Reshaping a nanobody against a RelE/StbE toxin

A lysine on one helix of the target, a RelE/StbE replicon stabilization toxin from Euryarchaeota, meets the starting nanobody in three ways: a salt bridge, nonpolar packing and a hydrogen bond to its backbone. All structures and binding changes here are computed, not measured.

Target: MNEVERKRCVDSLKKLGEDPFTPRSGVSIKKLKGEKRTMYRLRVGDIRFEYFVDGKTVYVVEAFRRGRGYR

Starting nanobody: QVQLQESGGGLVQAGGSLRLSCAASGNIDSFALRGWYRQAPGKEREFVAGIESGGSTDYADSVKGRFTISRDNAKNTVYLQMNSLKPEDTAVYYCAVLRLKSDSDSPFPFYWGQGTQVTVSS

Modelled complex:
């Protein structure tokens, strides 16, 4: 991860900490269907963070770059 | 693992000051952001202030000019100096650490303290 990507990830994750549910400018959130619990994905350029929320805490379970799904 | 220990909360009169501290365990090089969020009863949690690994700071508009975040990396500690406190600053203040590795091997990028109560009386 280069410094520009790192900065973008930090900025987006910081905003996620305020409201992890609502898609908005600079915070690209998608609710994921079909899992045993409600999952979300934050997109930051090429990088994806998959997470769930339990109470006040965001639990990121995976972070990966686009293209991982073709394997 | 990151363990966070908050201190410095309490009761203060409007116009007063408090200094919050958050001591963290763990490798400081992995901390992309250290900072504070707050949540008042019946309200959404909001970002208050943060300091990035490179030293850049950021503040919520509601606290700019009144609050100052700083760090002491030798002690692995961040501070929030809160001046000119107002009743609307009353909230539970949470220390937060964001770890961000270069790829997908960091399963818990957020760590949160238990919170410390700040109460500002008029």
């Amino acid at each position: 991860m280069n410094e520009v990507e790192r900065k973008r990830c930090v900025d987006s994750l910081k905003k996620l900490g305020e409201d992890p549910f609502t898609p908005r400018s600079g915070v690209s959130i998608k609710k994921l269907k079909g899992e045993k619990r409600t999952m979300y994905r934050l997109r930051v350029g090429d990088i994806r963070f998959e997470y769930f929320v339990d109470g006040k805490t965001v639990y990121v379970v995976e972070a990966f770059r686009r293209g991982r799904g073709y394997r | 693992q990151v363990q966070l220990q908050e201190s410095g909360g309490g009761l203060v009169q409007a116009g007063g000051s408090l200094r919050l501290s958050c001591a963290a365990s763990g490798n400081i090089d992995s901390f992309a952001l250290r900072g504070w969020y707050r949540q008042a009863p019946g309200k959404e949690r909001e970002f208050v202030a943060g300091i990035e690994s490179g030293g850049s700071t950021d503040y919520a508009d509601s606290v700019k000019g009144r609050f100052t975040i700083s760090r002491d990396n030798a002690k692995n500690t961040v501070y929030l100096q809160m001046n000119s406190l107002k009743p609307e600053d009353t909230a539970v203040y949470y220390c937060a650490v964001l770890r961000l590795k270069s790829d997908s091997d960091s399963p818990f990028p957020f760590y949160w303290g238990q919170g410390t109560q700040v109460t500002v009386s008029s």

Numbering is sequential along each chain, not by antibody convention. That lysine is target K14. Its helix faces the binder's CDR1, CDR2 and framework, while CDR3 reaches across to the neighbouring strands. The starting design is the current lead until a candidate beats it.

1. Problem: Is L33W+P107R predicted to weaken or strengthen the association? Solution: Weaken it. Binder L33, in CDR1, packs against target K14, and P107, in CDR3, grazes target V60 and V61. Both swaps add bulk, but the candidate has no reliable pose to show what goes wrong.

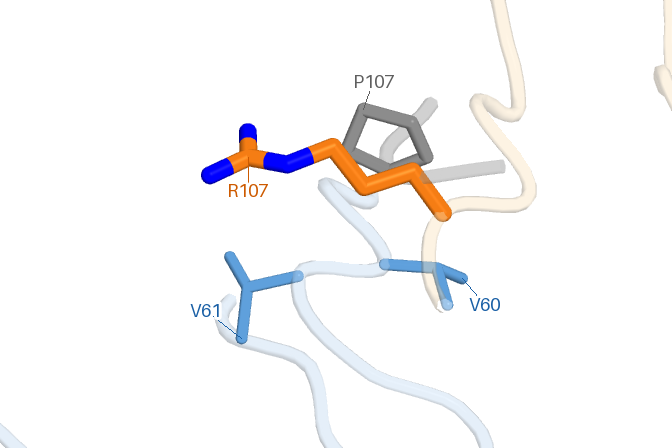
P107R beside target V60 and V61, with the old side chain gray, the new one orange and target residues blue. In every panel, a dashed line is a polar contact in that particular model; a bond that most other predictions lack is treated as absent in the text.

2. Problem: How is predicted binding affected by D58K+F110Y? Solution: Negatively. In CDR2, binder D58 forms the salt bridge with target K14, so a lysine there could turn attraction into repulsion. Y110 also brings a hydroxyl to where F110 meets greasy target L13 and V58. The new placement is uncertain, and either swap could be responsible.

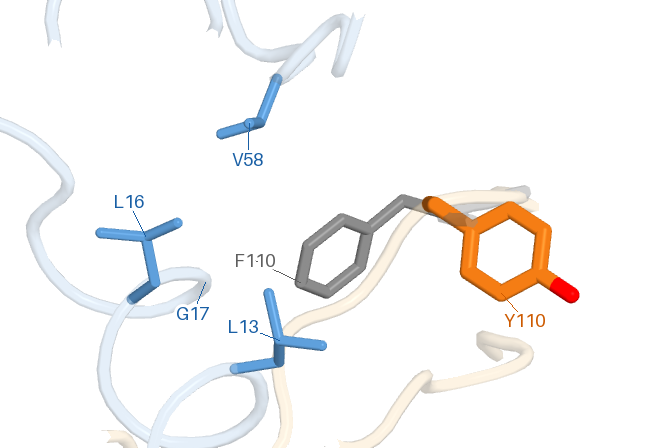
F110Y, overlaid on the earlier pose, with target L13 and V58.

3. Problem: How does A32L+P107R stack up against the current lead on predicted binding? Solution: Behind it. Binder A32, in CDR1, only brushes target R6 and V10. Leucine could reach further, but no dependable pose emerges, and the light original contacts at 32 and 107 do not explain the loss.

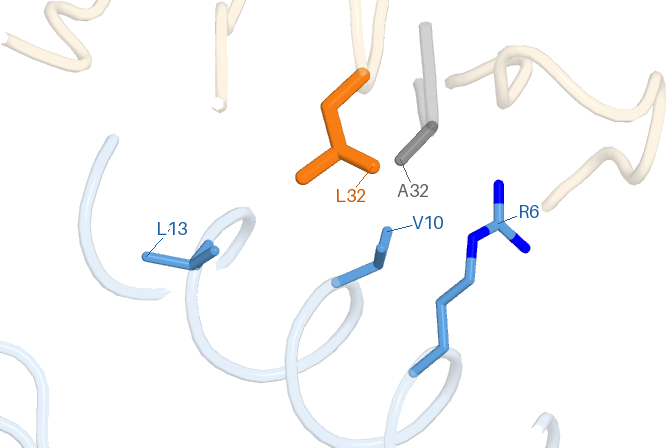
A32L near target R6, V10 and L13.

4. Problem: Which way does computed affinity move with A32L+L33W+S106P? Solution: Downward. Two CDR1 side chains facing the target helix grow, while proline stiffens CDR3 at a position with no steady contact. The docking is too uncertain to reveal a cause.

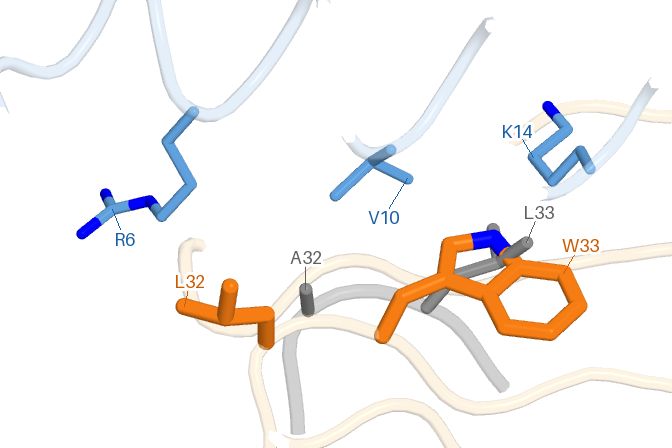
L33W and A32L with target R6, V10 and K14.

5. Problem: What would you expect L100Y+F110I to do to binding? Solution: Probably weaken it. Binder L100, in CDR3, nestles against target M1, R6, C9 and F49. Tyrosine may fit poorly there, or isoleucine may cover target L13 and V58 less well than the F110 ring. No trustworthy pose separates these possibilities.

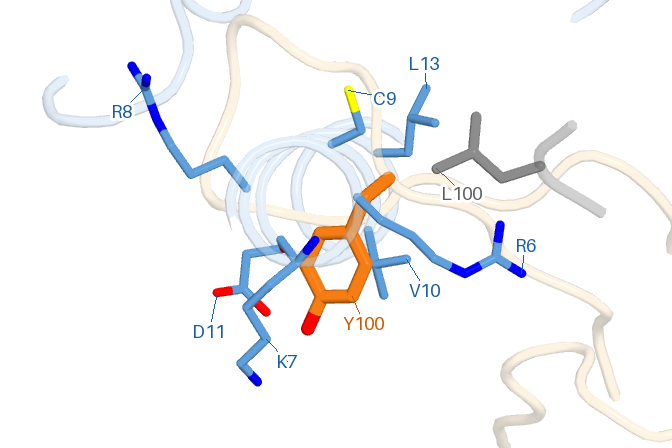
L100Y, overlaid on the earlier pose, near target R6, C9 and V10.

6. Problem: Does L100M+S102D weaken or strengthen the modelled association? Solution: It weakens it. Methionine keeps position 100 nonpolar, and binder S102 bonds to target M1 through its backbone, which aspartate could also do. Those contacts offer no clear reason why the candidate fails to settle.

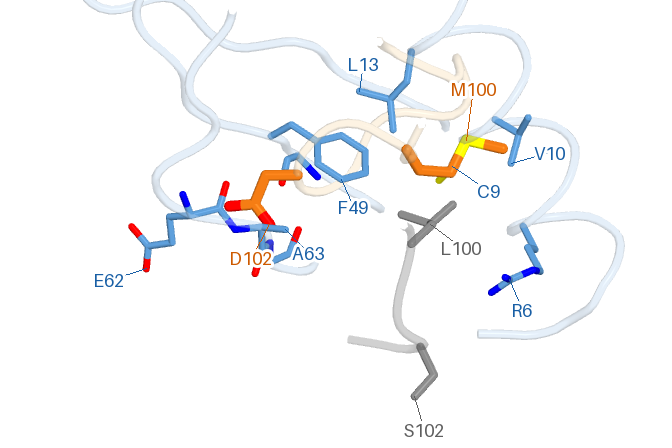
L100M and S102D, overlaid on the earlier pose, near target R6, C9 and F49.

7. Problem: How does predicted binding respond to E52P+L98E+L100V+F108D? Solution: Negatively, with no convincing pose. Proline removes the salt bridge from binder E52 to target K7, and valine shortens position 100. Acids replace L98, which lies on target V10 and L13, and F108, which lies on target Y59. Burying charge against such surfaces is usually costly.

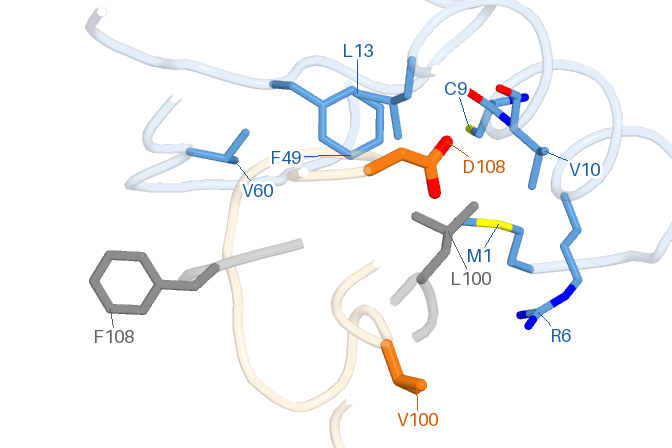
L100V and F108D, overlaid on the earlier pose, near target C9, L13 and F49.

8. Problem: Where do the predictions put S106P+P107R+P109V relative to the current lead? Solution: Ahead of it. Binder P106 now packs on target M1, R107 skims target A63, and V109 gives up the proline's contact with target V60. Elsewhere, binder F108 gains target M1 and C9, D103 makes a backbone bond with M1, and L100 leaves target F49. Relocating the prolines may reshape CDR3 so that F108 seats better. All three swaps are carried forward.

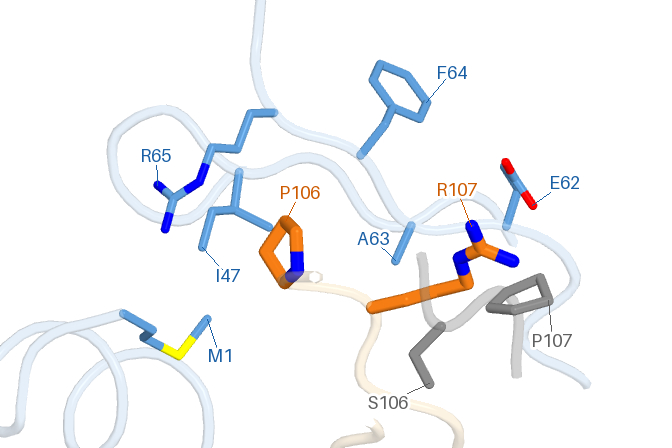
S106P and P107R, with the old binder overlaid on the new pose, near target M1 and A63.

9. Problem: In which direction does predicted affinity go with D58N+L98F+L100I+F108L? Solution: Sharply downward, leaving no reliable pose. Binder F108 now touches target M1, C9, V10, L13 and F49, a hydrophobic patch that leucine may underfill. Neutral N58 also forfeits the salt bridge to target K14, while 98 and 100 change shape against the helix.

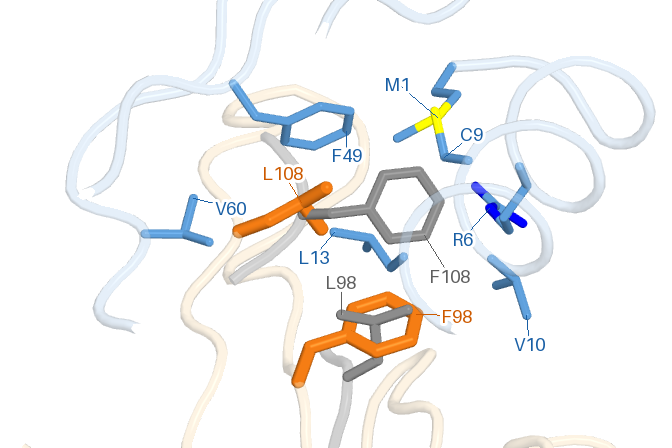
F108L and L98F with target M1, C9, V10, L13 and F49.

10. Problem: What is D58N+R99T+P106S+R107W expected to do to binding strength? Solution: Probably weaken it greatly. The charge pairing with target K14 goes again, as does the proline resting on target M1. Binder R99 has no steady contact to lose, and R107 only a faint one. With the placement unresolved, the blame cannot be divided.

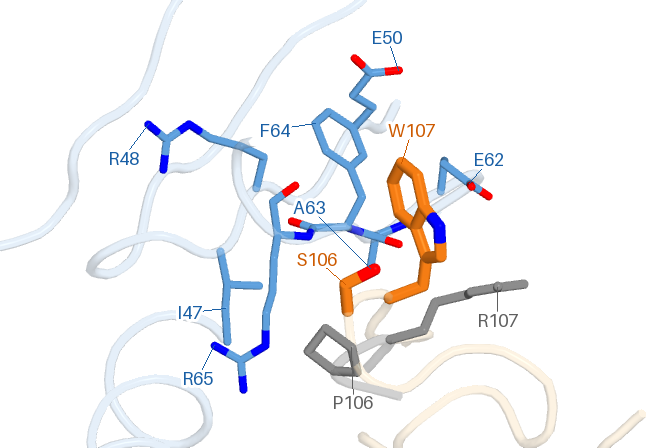
P106S and R107W, overlaid on the earlier pose, near target E62, A63 and F64.

11. Problem: Should L33F+E52D+L98R+F110L weaken or strengthen the association in the model? Solution: Weaken it, by a lot. Arginine at 98 brings charge to target V10 and L13, leucine at 110 offers L13 less surface, and the shorter D52 may struggle to reach target K7. F33 adds a ring beside target K14. Without a firm pose, these remain inferences.

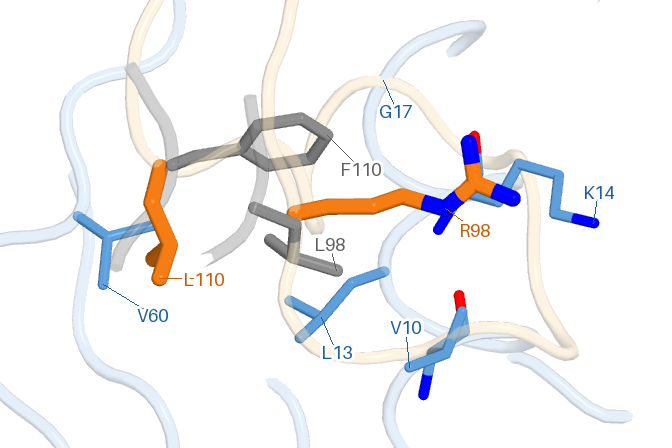
F110L and L98R, overlaid on the earlier pose, near target V10 and L13.

12. Problem: How is computed binding affected by F31I+A32L+L33W+D105S? Solution: Very positively. Binder L32 packs on target R6 and V10, where alanine only grazed V10, and W33 spans target V10 as well as K14. I31 makes no steady contact, and S105 brushes target V61. Binder P106 gains target Y59 and V61, and R45 gains target E18, though F47, L100 and D103 each lose a contact. Fuller coverage of the helix plausibly helps. Yet A32L and L33W appear in losing candidates 1, 3 and 4, so any benefit seems to depend on their company. All four swaps are kept.

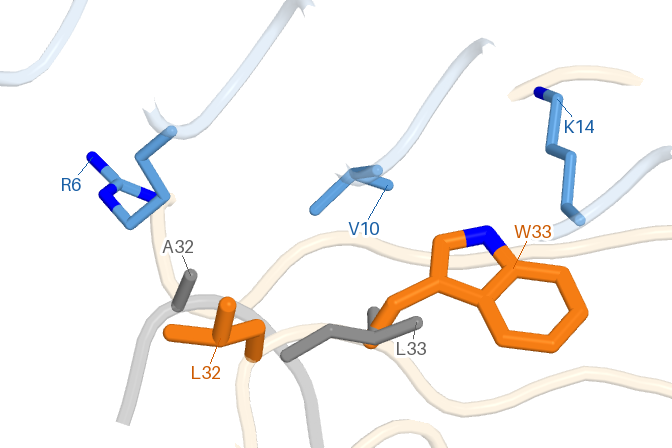
L33W and A32L with target R6, V10 and K14.

13. Problem: How does L32V+F108Y+F110W+Y111N compare with the current lead in predicted binding? Solution: Far behind it, with no credible pose. Binder F108 and F110 now make backbone hydrogen bonds with target V60 and V58, while Y111 rests on target T57. A hydroxyl at 108 or a larger ring at 110 could disturb this strand pairing, and the smaller V32 and N111 may lose packing.

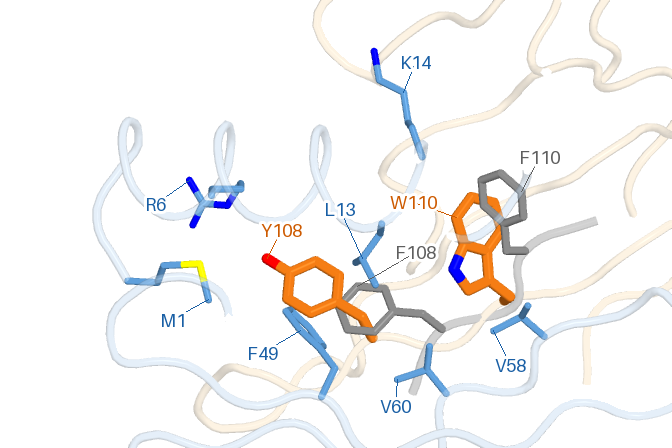
F108Y and F110W near target L13, V58 and V60.

14. Problem: Where does modelled affinity move with E52K+L98N+S105G+F110Y? Solution: Steeply downward. Binder K52 might suit nearby target D11, but it sacrifices the salt bridge to target K7. N98 and Y110 add polar groups at packing positions, and G105 loosens the loop. The pose is too doubtful to single out one cause.

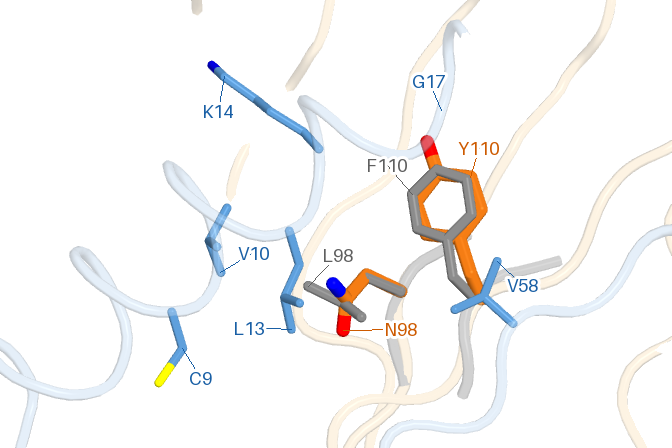
F110Y and L98N, overlaid on the earlier pose, near target V10, L13 and G17.

15. Problem: What would you predict for binding with S30N+R34M+R99T+V109P? Solution: Probably a severe weakening, and the candidate finds no settled pose. Of these binder positions, only V109 steadily touches the target, at Y59. It lies between the strand-pairing residues 108 and 110, where proline might distort the backbone. Indirect effects of the other swaps remain possible.

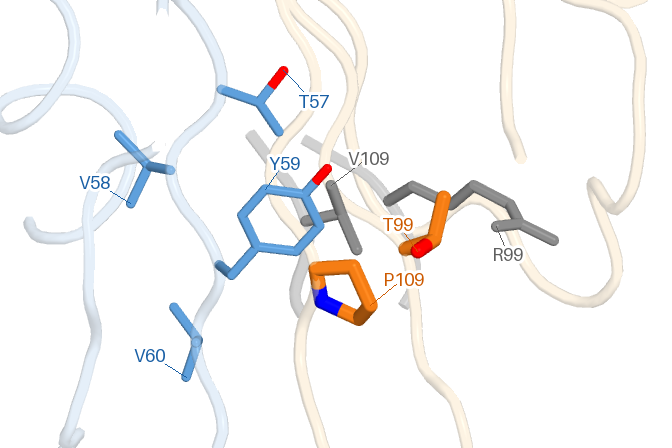
V109P and R99T with target T57, V58, Y59 and V60.

16. Problem: Does R99T+D103G weaken or strengthen the predicted association? Solution: It strengthens it. Neither CDR3 position has a steady target contact before or after, so the contacts do not explain the gain. Both swaps are kept.

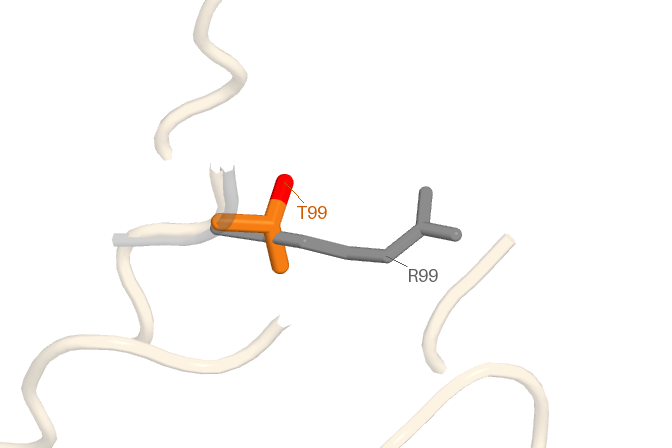
R99T, with no target residue close enough to be drawn.

Candidate 16 is the best overall, combining its swaps with those of candidates 8 and 12. It has a confidently modelled interface and is predicted to bind far better than the start.

Final nanobody: QVQLQESGGGLVQAGGSLRLSCAASGNIDSILWRGWYRQAPGKEREFVAGIESGGSTDYADSVKGRFTISRDNAKNTVYLQMNSLKPEDTAVYYCAVLTLKSGSSPRFVFYWGQGTQVTVSS

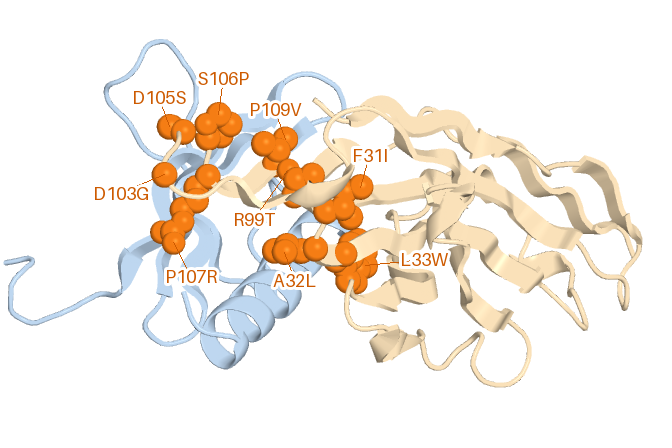
The final complex, target pale blue and binder pale orange, with side chains that differ from the start as orange spheres.

What does this target want? Along its helix, the predictions favor large nonpolar side chains at binder 32 and 33, given the accompanying swaps, and leucine at 98, together covering target R6, V10, L13 and K14. Binder acids E52 and D58 pair with target K7 and K14. Framework Y37, R45, F47 and W112 add packing and hydrogen bonds around the helix end.

Along the target's strand, they favor a CDR3 whose backbone pairs with V58 and V60, with proline at binder 106, valine at 109 and phenylalanines at 108 and 110. They argue against removing the acids, making 98 or 108 polar, replacing those phenylalanines or returning proline to 109. Because no swap is tested alone, these preferences rest on combinations.